Editing an antibody against an intradiol ring-cleavage dioxygenase

The starting design is an antibody Fv whose loops rest on strands and turns of an intradiol ring-cleavage dioxygenase domain-containing protein from Pseudomonadota.

Target: MLSRRTLLAGAGLGLVSPLPVFAAGLVATPEQTEGPFYPAGFPADIDNDLVRVSGQAAQAMGQVLHLQGRVIDLSGGARGGAMIEIWQCDAQGIYDHPRQPGRDRRDEAFQGYGRMLVDAEGRYSFRTLKPVAYPGRTPHIHLKVATGDGRMLTSQFYVAGDPQNERDGVFRRAARSPGQRERVEMKLEPASGLEPGAVATTMDIVIA

Starting design: VH: EVQLQESGTELVKPGASVKISCKASGYTSTDYHMHWVKQRPEQGLEWIGYIFPRNGETKYNEKFKVKATLTADQSSSTAYMQLNSLTSEDSAVYFCKRLDLLPNMMEYWGQGTTLTVSS VL: DIELTQSPSSLSASLGGKVTITCKASQDIHRGLGWYQHKPGKGPRLLIHYTSTLAPGIPSRFRGSGSGRDYSFSISNLEGGDIATYYCLQSFGPNTFGGGTKLEIK

Co-folded model of the target and the binder:
């Protein structure tokens, strides 16, 4: 029942020690700004494969990222029936959004937005791109999650080890502690067995 | 537009059971959560629980965990709530609420079912 | 369970006026709070979700704000159609409603 705790000091002549402070439970994924490019409209056939668009022969430009994980609560319980969205710029730093400067140059083979219902164990997966920087922002992927009991999270994932992270104000506000950093930094591993040159990451999303 | 039709007003005796239905109509997605809410004038609104019809997953307010059983028939777009061992405390208006998740987080409410438990 | 203390329990106000209703949670609910309007003979109506986002078709004279444990809701330019009972609902934990606020307009 009790894990490792500093022993509460005993009896007798003035033995006093501080009560232990345990880091209990999971650290919630920090909320972060939606930003200005959340999609203005939603195509009917949106799926979780952002690098392939119906009617386009070529795959999207960039390095494929397989992003997967689970949507869980603070106790580690799975959130079956949750809906997860991601959105991000293409390999040139261009979003599919009416207010994006230079939108006419975006990669039309990149879906820019993905959505899926998680499975009963809370699992999600996206086939997307390793994000790239654009002026003012370190590489990042936006996400939004909603659960059937009405909880909602808007957040962002970053590439672990990217030197621009520490210069990005949104990252710095979200990643103030080591636990918060772990919730938002994607550690990318080679995944050439899935696709030549691809990377993969596992990112659990912890809903407070 | 999605509309929710609940079963009609029920007059039942103490100790009996009742099954209230909530049928969705209109063009709808297949993935949604159906919630149930109890309304009494002096106690206001109380959340009973939800069902996710796709996989049958339910979650209950602990107060209602024994009292209520939530089921759904996905093929008829109908959700059900069975209330057992009825007492006067169960006399209330019961609403179903459909929650369609992202991107729009749409909510739709039924018209309410009035349940009266009296001898 | 997370308790919501909604205040006041009733209000009386004039046409064209403004009212404010508050909702205090027993713990941080991370902005997971909505506001509902309920009129007799009808189902409740979502006005505001996630603290401050207007539901589709809801006019901007309805406003919500707050964070942590402390939330508020206001109606400006009151109309006769605003006569109703208003509820807050938290969805951070197992859903719970506030006690309600009955609004009368003179």
């Amino acid at each position: 029942m009790l894990s490792r705790r500093t022993l509460l000091a005993g009896a007798g002549l003035g033995l006093v020690s501080p009560l232990p402070v345990f880091a209990a439970g999971l650290v919630a994924t920090p909320e972060q700004t939606e930003g200005p490019f959340y999609p203005a409209g939603f195509p009917a056939d949106i799926d979780n494969d952002l690098v392939r668009v119906s009617g386009q022969a070529a795959q999207a430009m960039g390095q494929v990222l397989h992003l997967q994980g689970r949507v869980i609560d603070l106790s580690g319980g799975a959130r079956g029936g949750a809906m997860i969205e991601i959105w991000q710029c293409d390999a040139q730093g261009i979003y599919d959004h009416p207010r994006q400067p230079g939108r006419d140059r975006r990669d039309e083979a990149f879906q820019g937005y993905g959505r899926m219902l998680v499975d009963a164990e809370g699992r999600y997966s996206f086939r997307t791109l390793k994000p790239v920087a654009y002026p003012g922002r370190t590489p990042h992927i936006h996400l939004k999650v909603a659960t059937g009991d009405g909880r909602m999270l808007t957040s962002q994932f970053y590439v672990a080890g990217d030197p621009q992270n520490e210069r990005d104000g949104v990252f710095r506000r979200a990643a103030r502690s080591p636990g918060q950093r772990e919730r938002v930094e994607m550690k990318l591993e080679p995944a050439s067995g899935l696709e030549p040159g691809a990377v993969a990451t596992t990112m659990d999303i912890v809903i407070a | 537009e999605v509309q929710l039709q609940e079963s009609g007003t029920e007059l039942v005796k103490p100790g009996a059971s009742v099954k209230i239905s909530c049928k969705a109509s209109g063009y709808t997605s297949t993935d949604y959560h159906m919630h149930w809410v109890k309304q009494r004038p002096e106690q206001g609104l109380e959340w009973i629980g939800y069902i996710f019809p796709r996989n049958g997953e339910t979650k209950y307010n602990e107060k209602f965990k024994v009292k209520a059983t939530l089921t759904a028939d996905q093929s008829s777009s109908t959700a059900y709530m069975q209330l057992n061992s009825l007492t006067s405390e169960d006399s209330a208006v019961y609403f179903c609420k459909r929650l369609d998740l992202l991107p729009n987080m749409m909510e739709y409410w039924g018209q309410g079912t009035t349940l009266t438990v009296s001898s | 369970d997370i308790e919501l203390t909604q205040s006041p329990s009733s209000l009386s106000a004039s046409l064209g006026g403004k009212v404010t209703i508050t909702c205090k949670a027993s713990q941080d609910i991370h902005r997971g709070l909505g506001w509902y309007q309920h009129k007799p003979g009808k189902g409740p109506r979502l006005l505001i979700h996630y603290t401050s986002t207007l539901a589709p078709g809801i006019p901007s004279r309805f406003r919500g704000s707050g964070s942590g444990r402390d939330y508020s809701f206001s109606i400006s330019n009151l109309e006769g159609g605003d006569i109703a009972t208003y509820y807050c609902l938290q969805s951070f934990g197992p859903n719970t409603f506030g006690g309600g606020t009955k609004l009368e307009i003179k």

Numbering is sequential along each chain. Heavy-chain Leu101, Leu102 and Met105 in CDR-H3 cover the target's strands around Ala146, while both chains hydrogen-bond to the backbone of its Gly148 to Arg151 turn. All structures and binding changes here are computed, not measured in a laboratory.

What happens when a round changes heavy-chain proline 103 to tryptophan? Prediction: the edit strongly destabilizes the complex. This CDR-H3 proline lies against the target's Phe42 and Arg115. With tryptophan, no reliable binding arrangement emerges, perhaps because the loop needs proline's rigid shape.

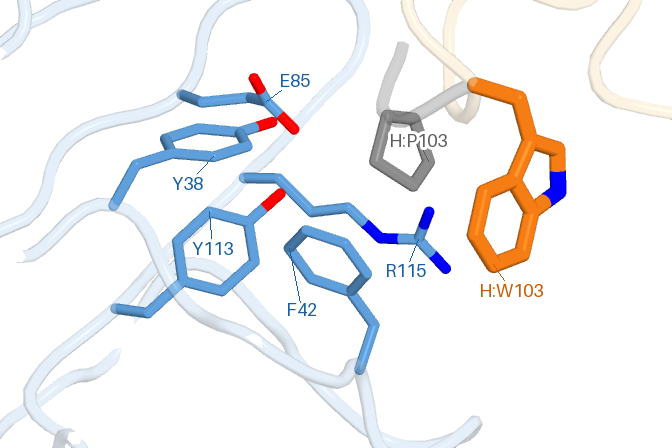
Heavy-chain proline 103 (gray) to tryptophan (orange), with target residues including Phe42 and Arg115 in blue. Here and below, any dashes link polar atoms that lie close in one sampled model; the text follows the consensus of the predictions, so the two can differ.

How about heavy-chain lysine 59 to tyrosine, in CDR-H2? Prediction: strongly deleterious. Lysine only grazes the target's Asp149, yet the variant cannot be placed confidently. Losing a positive charge near that aspartate may matter.

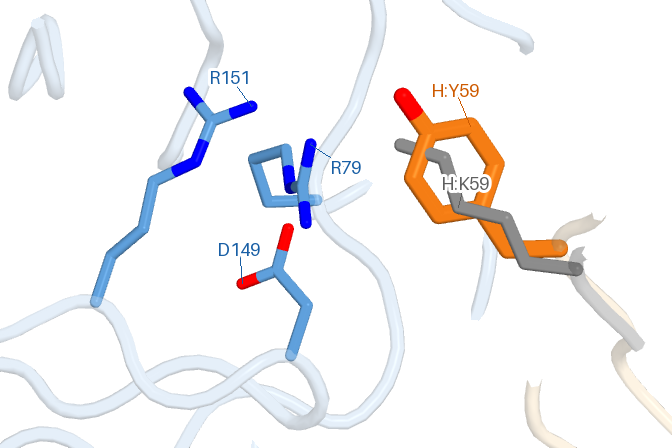
Heavy-chain lysine 59 to tyrosine, with target Arg79, Asp149 and Arg151.

What does heavy-chain aspartate 31 to asparagine do? Prediction: it greatly destabilizes the complex. This CDR-H1 position loses its charge and shifts from the target's Leu117 to Met83. That shift hardly explains so large an effect.

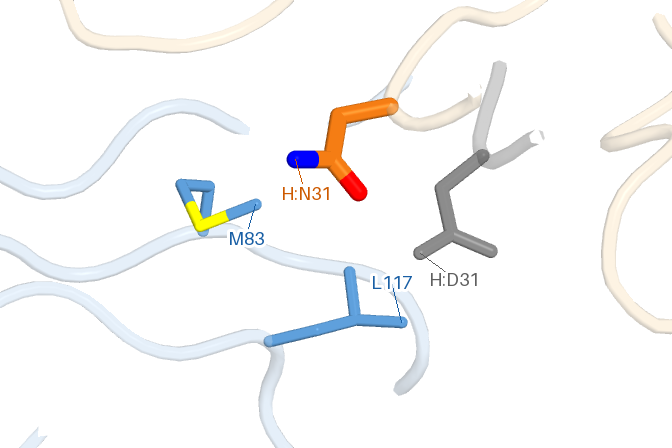
Heavy-chain aspartate 31 to asparagine, with target Met83 and Leu117.

And heavy-chain histidine 35 to valine? Prediction: highly deleterious. The CDR-H1 histidine hydrogen-bonds to the backbone of the target's Gly148. Valine's side chain cannot, which may be why its docking is uncertain.

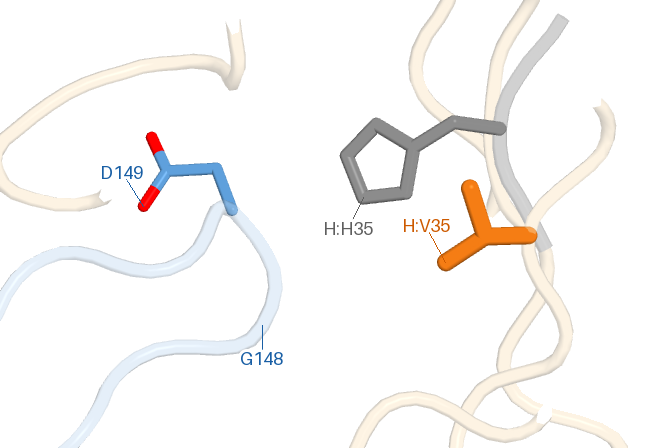
Heavy-chain histidine 35 to valine, with target Gly148 and Asp149.

What follows from heavy-chain leucine 99 to valine, in CDR-H3? Prediction: the complex is destabilized. Leucine brushes the target's Thr147, Gly148 and Gly150, whereas valine, probably too short, keeps no consistent contact.

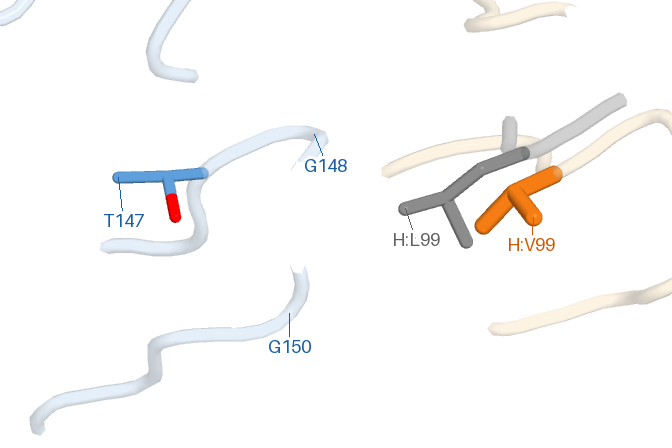
Heavy-chain leucine 99 to valine, with target Thr147, Gly148 and Gly150.

How does light-chain phenylalanine 92 to histidine fare? Prediction: beneficial, making this the running best. The CDR-L3 backbone keeps its hydrogen bond to the target's Arg151, while packing against target Ala208 disappears. The contacts leave the gain unexplained.

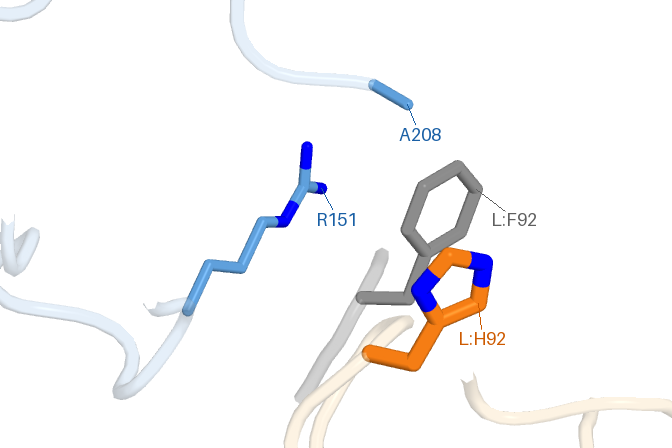
Light-chain phenylalanine 92 to histidine, with target Arg151 and Ala208.

Next door, what about light-chain serine 91 to glutamate? Prediction: it severely destabilizes the complex. Serine sits against the target's Gly150 and hydrogen-bonds to its backbone. Glutamate yields no dependable placement, plausibly because it crowds the turn and brings negative charge near target Asp149.

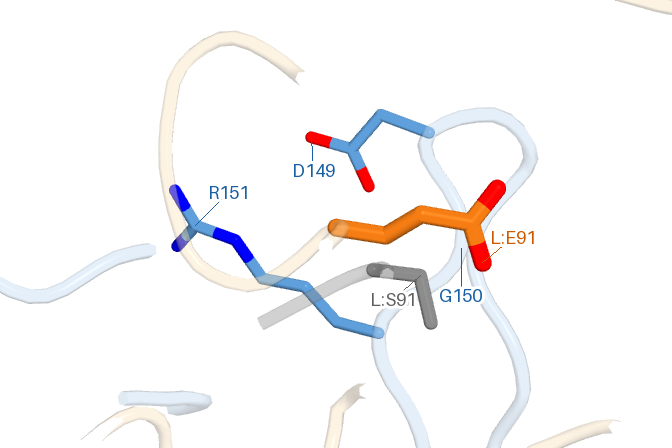
Light-chain serine 91 to glutamate, with target Asp149, Gly150 and Arg151.

What comes of heavy-chain asparagine 55 to serine? Prediction: neutral, so the running best stands. The CDR-H2 asparagine only skims the target's Ala120, and serine's loss of that contact appears to cost little.

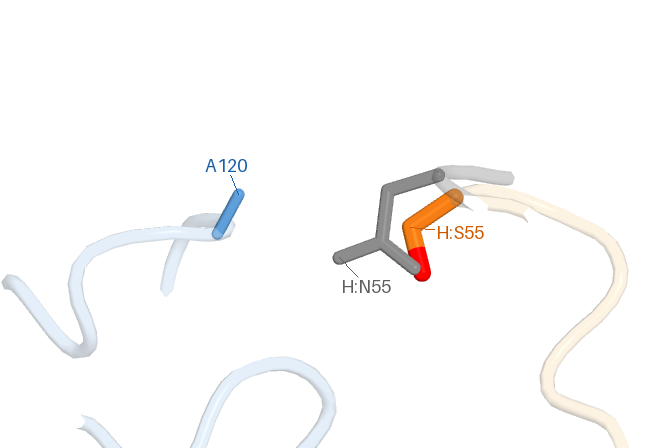
Heavy-chain asparagine 55 to serine, with target Ala120.

What if the edit is heavy-chain tyrosine 50 to proline? Prediction: strongly deleterious. The CDR-H2 tyrosine packs against the target's Gly148 and Asp149, but proline just grazes Asp149. It likely leaves a gap and may distort the binder's backbone.

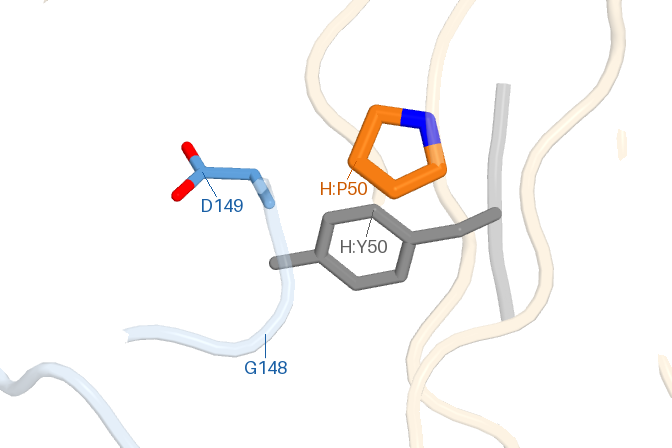
Heavy-chain tyrosine 50 to proline, with target Gly148 and Asp149.

Where does heavy-chain leucine 102 to asparagine lead? Prediction: it destabilizes the complex. Leucine nestles among the target's Met83, Glu85, Lys144, Val145 and Ala146. Asparagine contacts target Arg115 instead, suggesting that this patch, despite its charged residues, prefers hydrocarbon.

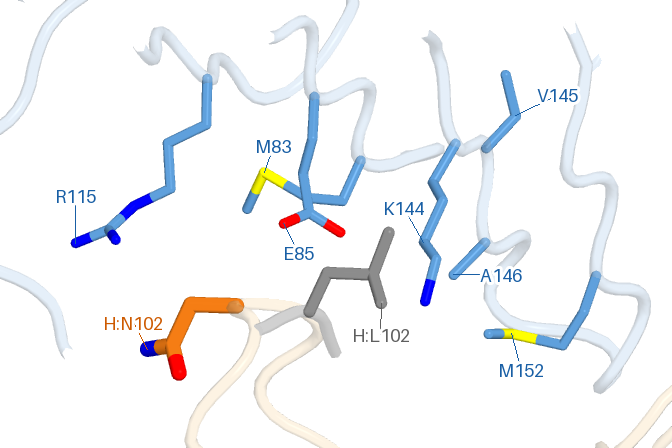
Heavy-chain leucine 102 to asparagine, with target residues including Met83, Arg115 and Ala146.

What about light-chain glycine 32 to asparagine, in CDR-L1? Prediction: it stabilizes the complex and joins light-chain His92 in the running best. Glycine makes no lasting contact, while asparagine packs against the target's Arg151 and hydrogen-bonds to its Met152 backbone, apparently filling an unused site. Light-chain His92 loses its bond to Arg151, but heavy-chain Phe52 reaches target Ala120 and heavy-chain Glu57 forms a salt bridge with target Arg79.

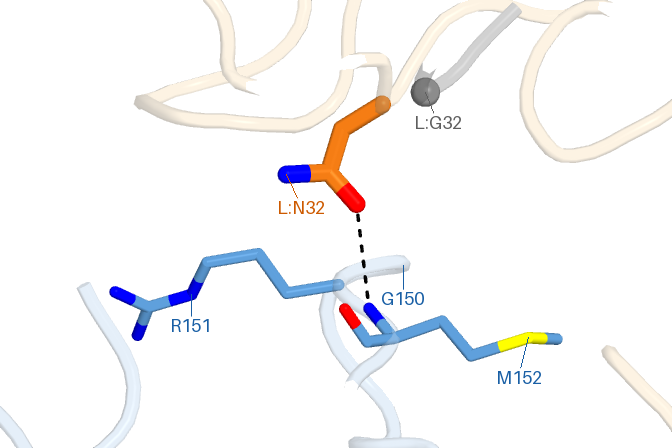
Light-chain glycine 32 to asparagine, with target Gly150, Arg151 and Met152.

How does heavy-chain leucine 99 to tyrosine compare? Prediction: neutral, and leucine stays. Tyrosine packs against the target's Gly150, where leucine brushes Gly148 and Gly150, but heavy-chain Phe52 loses target Ala120. Given the valine result, this position seems to tolerate growth better than shrinkage.

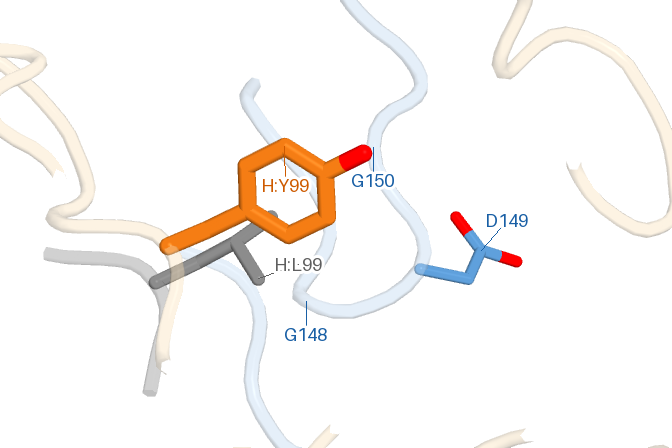
Heavy-chain leucine 99 to tyrosine, with target Gly148, Asp149 and Gly150.

What is the effect of heavy-chain arginine 54 to valine? Prediction: beneficial, and the running best takes it on. This CDR-H2 position loosens its contact with the target's Ala120, while heavy-chain Thr30 gains packing against target Leu117. Removing a long, charged side chain may let the neighboring loop settle closer.

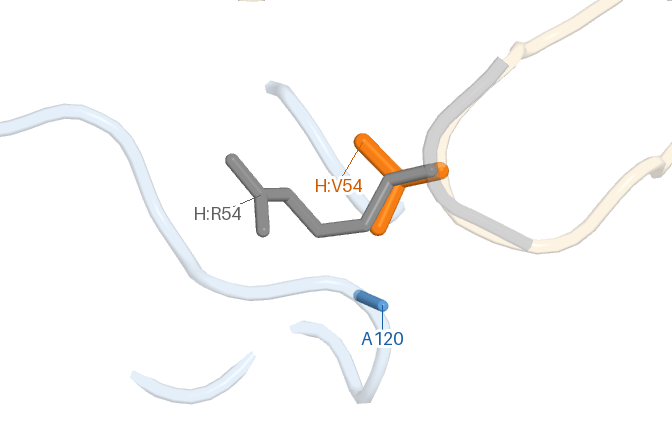
Heavy-chain arginine 54 to valine, with target Ala120.

And light-chain serine 91 to glycine? Prediction: no appreciable change, so serine remains. The hydrogen bond to target Gly150 goes, leaving faint contact with the turn, and heavy-chain Tyr32 leaves target Leu117. Possibly in compensation, light-chain His30 and His92 reach target Ala208, and light-chain Arg31 pairs with target Glu31. Smallness may matter more here than the hydroxyl.

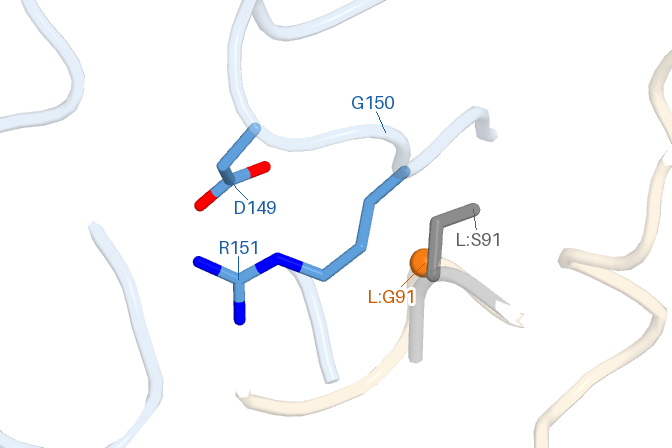
Light-chain serine 91 to glycine, with target Asp149, Gly150 and Arg151.

What does a round with heavy-chain proline 103 to asparagine give? Prediction: a destabilized complex. Asparagine abandons the target's Phe42 and Arg115, and heavy-chain Tyr50 and Glu57 release target Arg79. New contacts elsewhere, including heavy-chain Asn55 bonding to the target's Ala120 backbone, seemingly fall short. Like tryptophan, asparagine lacks the ring constraint that may shape this loop.

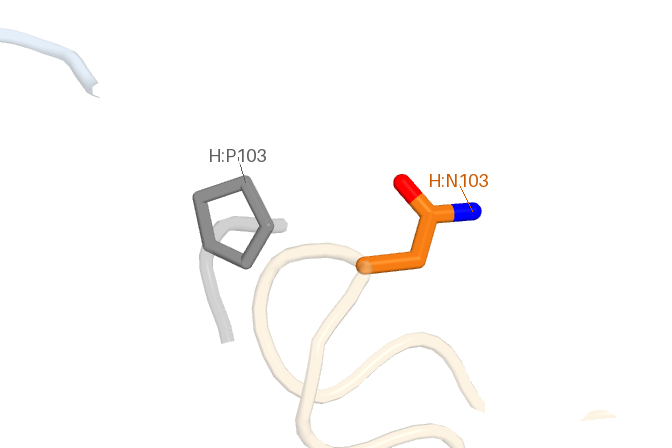
Heavy-chain proline 103 to asparagine, with the old binder overlaid on the new pose and no target residue near enough to draw.

How about light-chain tyrosine 50 to arginine, in CDR-L2? Prediction: neutral, so it is not carried forward. Tyrosine hydrogen-bonds to the target's Glu31 and packs against its Met152. Arginine keeps the packing, makes a salt bridge to Glu31 and bonds to Met152's backbone. Further light-chain contacts form too, yet bring no net gain, perhaps because burying a charge is costly.

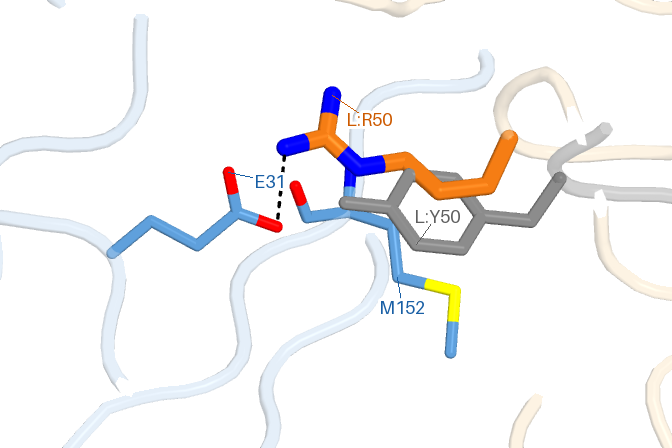
Light-chain tyrosine 50 to arginine, with target Glu31 and Met152.

What happens with heavy-chain tyrosine 50 to leucine? Prediction: neutral, leaving the running best unchanged. Leucine keeps the packing against target Asp149 but drops tyrosine's hydrogen bond to target Arg79. Heavy-chain Glu57 also loses Arg79, while heavy-chain Lys59 approaches that like charge and forms a salt bridge with Asp149. Set beside proline, this suggests that bulk and an undistorted backbone matter more than aromaticity.

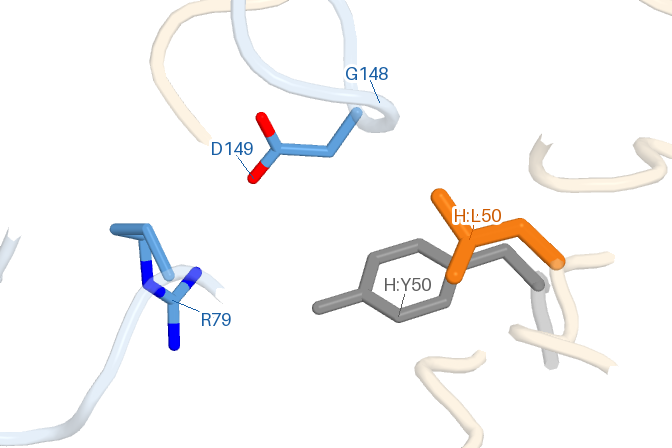
Heavy-chain tyrosine 50 to leucine, with target Arg79, Gly148 and Asp149.

The best design overall carries light-chain His92 and Asn32 and heavy-chain Val54. Its interface is confidently modelled, and it is predicted to form a far more stable complex than the starting design.

Final design: VH: EVQLQESGTELVKPGASVKISCKASGYTSTDYHMHWVKQRPEQGLEWIGYIFPVNGETKYNEKFKVKATLTADQSSSTAYMQLNSLTSEDSAVYFCKRLDLLPNMMEYWGQGTTLTVSS VL: DIELTQSPSSLSASLGGKVTITCKASQDIHRNLGWYQHKPGKGPRLLIHYTSTLAPGIPSRFRGSGSGRDYSFSISNLEGGDIATYYCLQSHGPNTFGGGTKLEIK

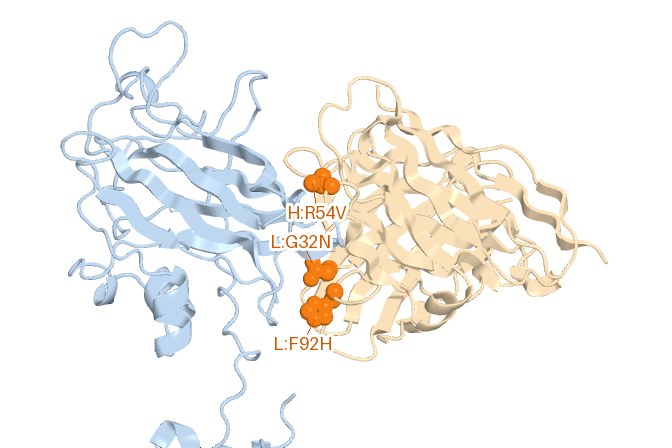
The final complex, with the target pale blue, the binder pale orange and the changed side chains as orange spheres.

So what does this target want? The predictions favor a hydrophobic CDR-H3, with heavy-chain Leu101, Leu102 and Met105 over the target's strands and Pro103 against its Phe42 and Arg115. They favor hydrogen bonds to exposed target backbone, from heavy-chain His35 to Gly148 and from light-chain Asn32 to Met152. Around the target's turn, they favor a small residue at light-chain 91 and at least leucine's bulk at heavy-chain 50 and 99. Tyrosine or arginine suits light-chain 50, facing target Glu31. At the edges, light-chain His92 and heavy-chain Val54 are preferred, though their contacts say little about why.

The predictions argue against replacing heavy-chain Pro103 or His35, making heavy-chain 102 polar, or placing proline at heavy-chain 50 or glutamate at light-chain 91. They also favor keeping heavy-chain Asp31 and Lys59, whose modest contacts understate the predicted cost of the replacements tried.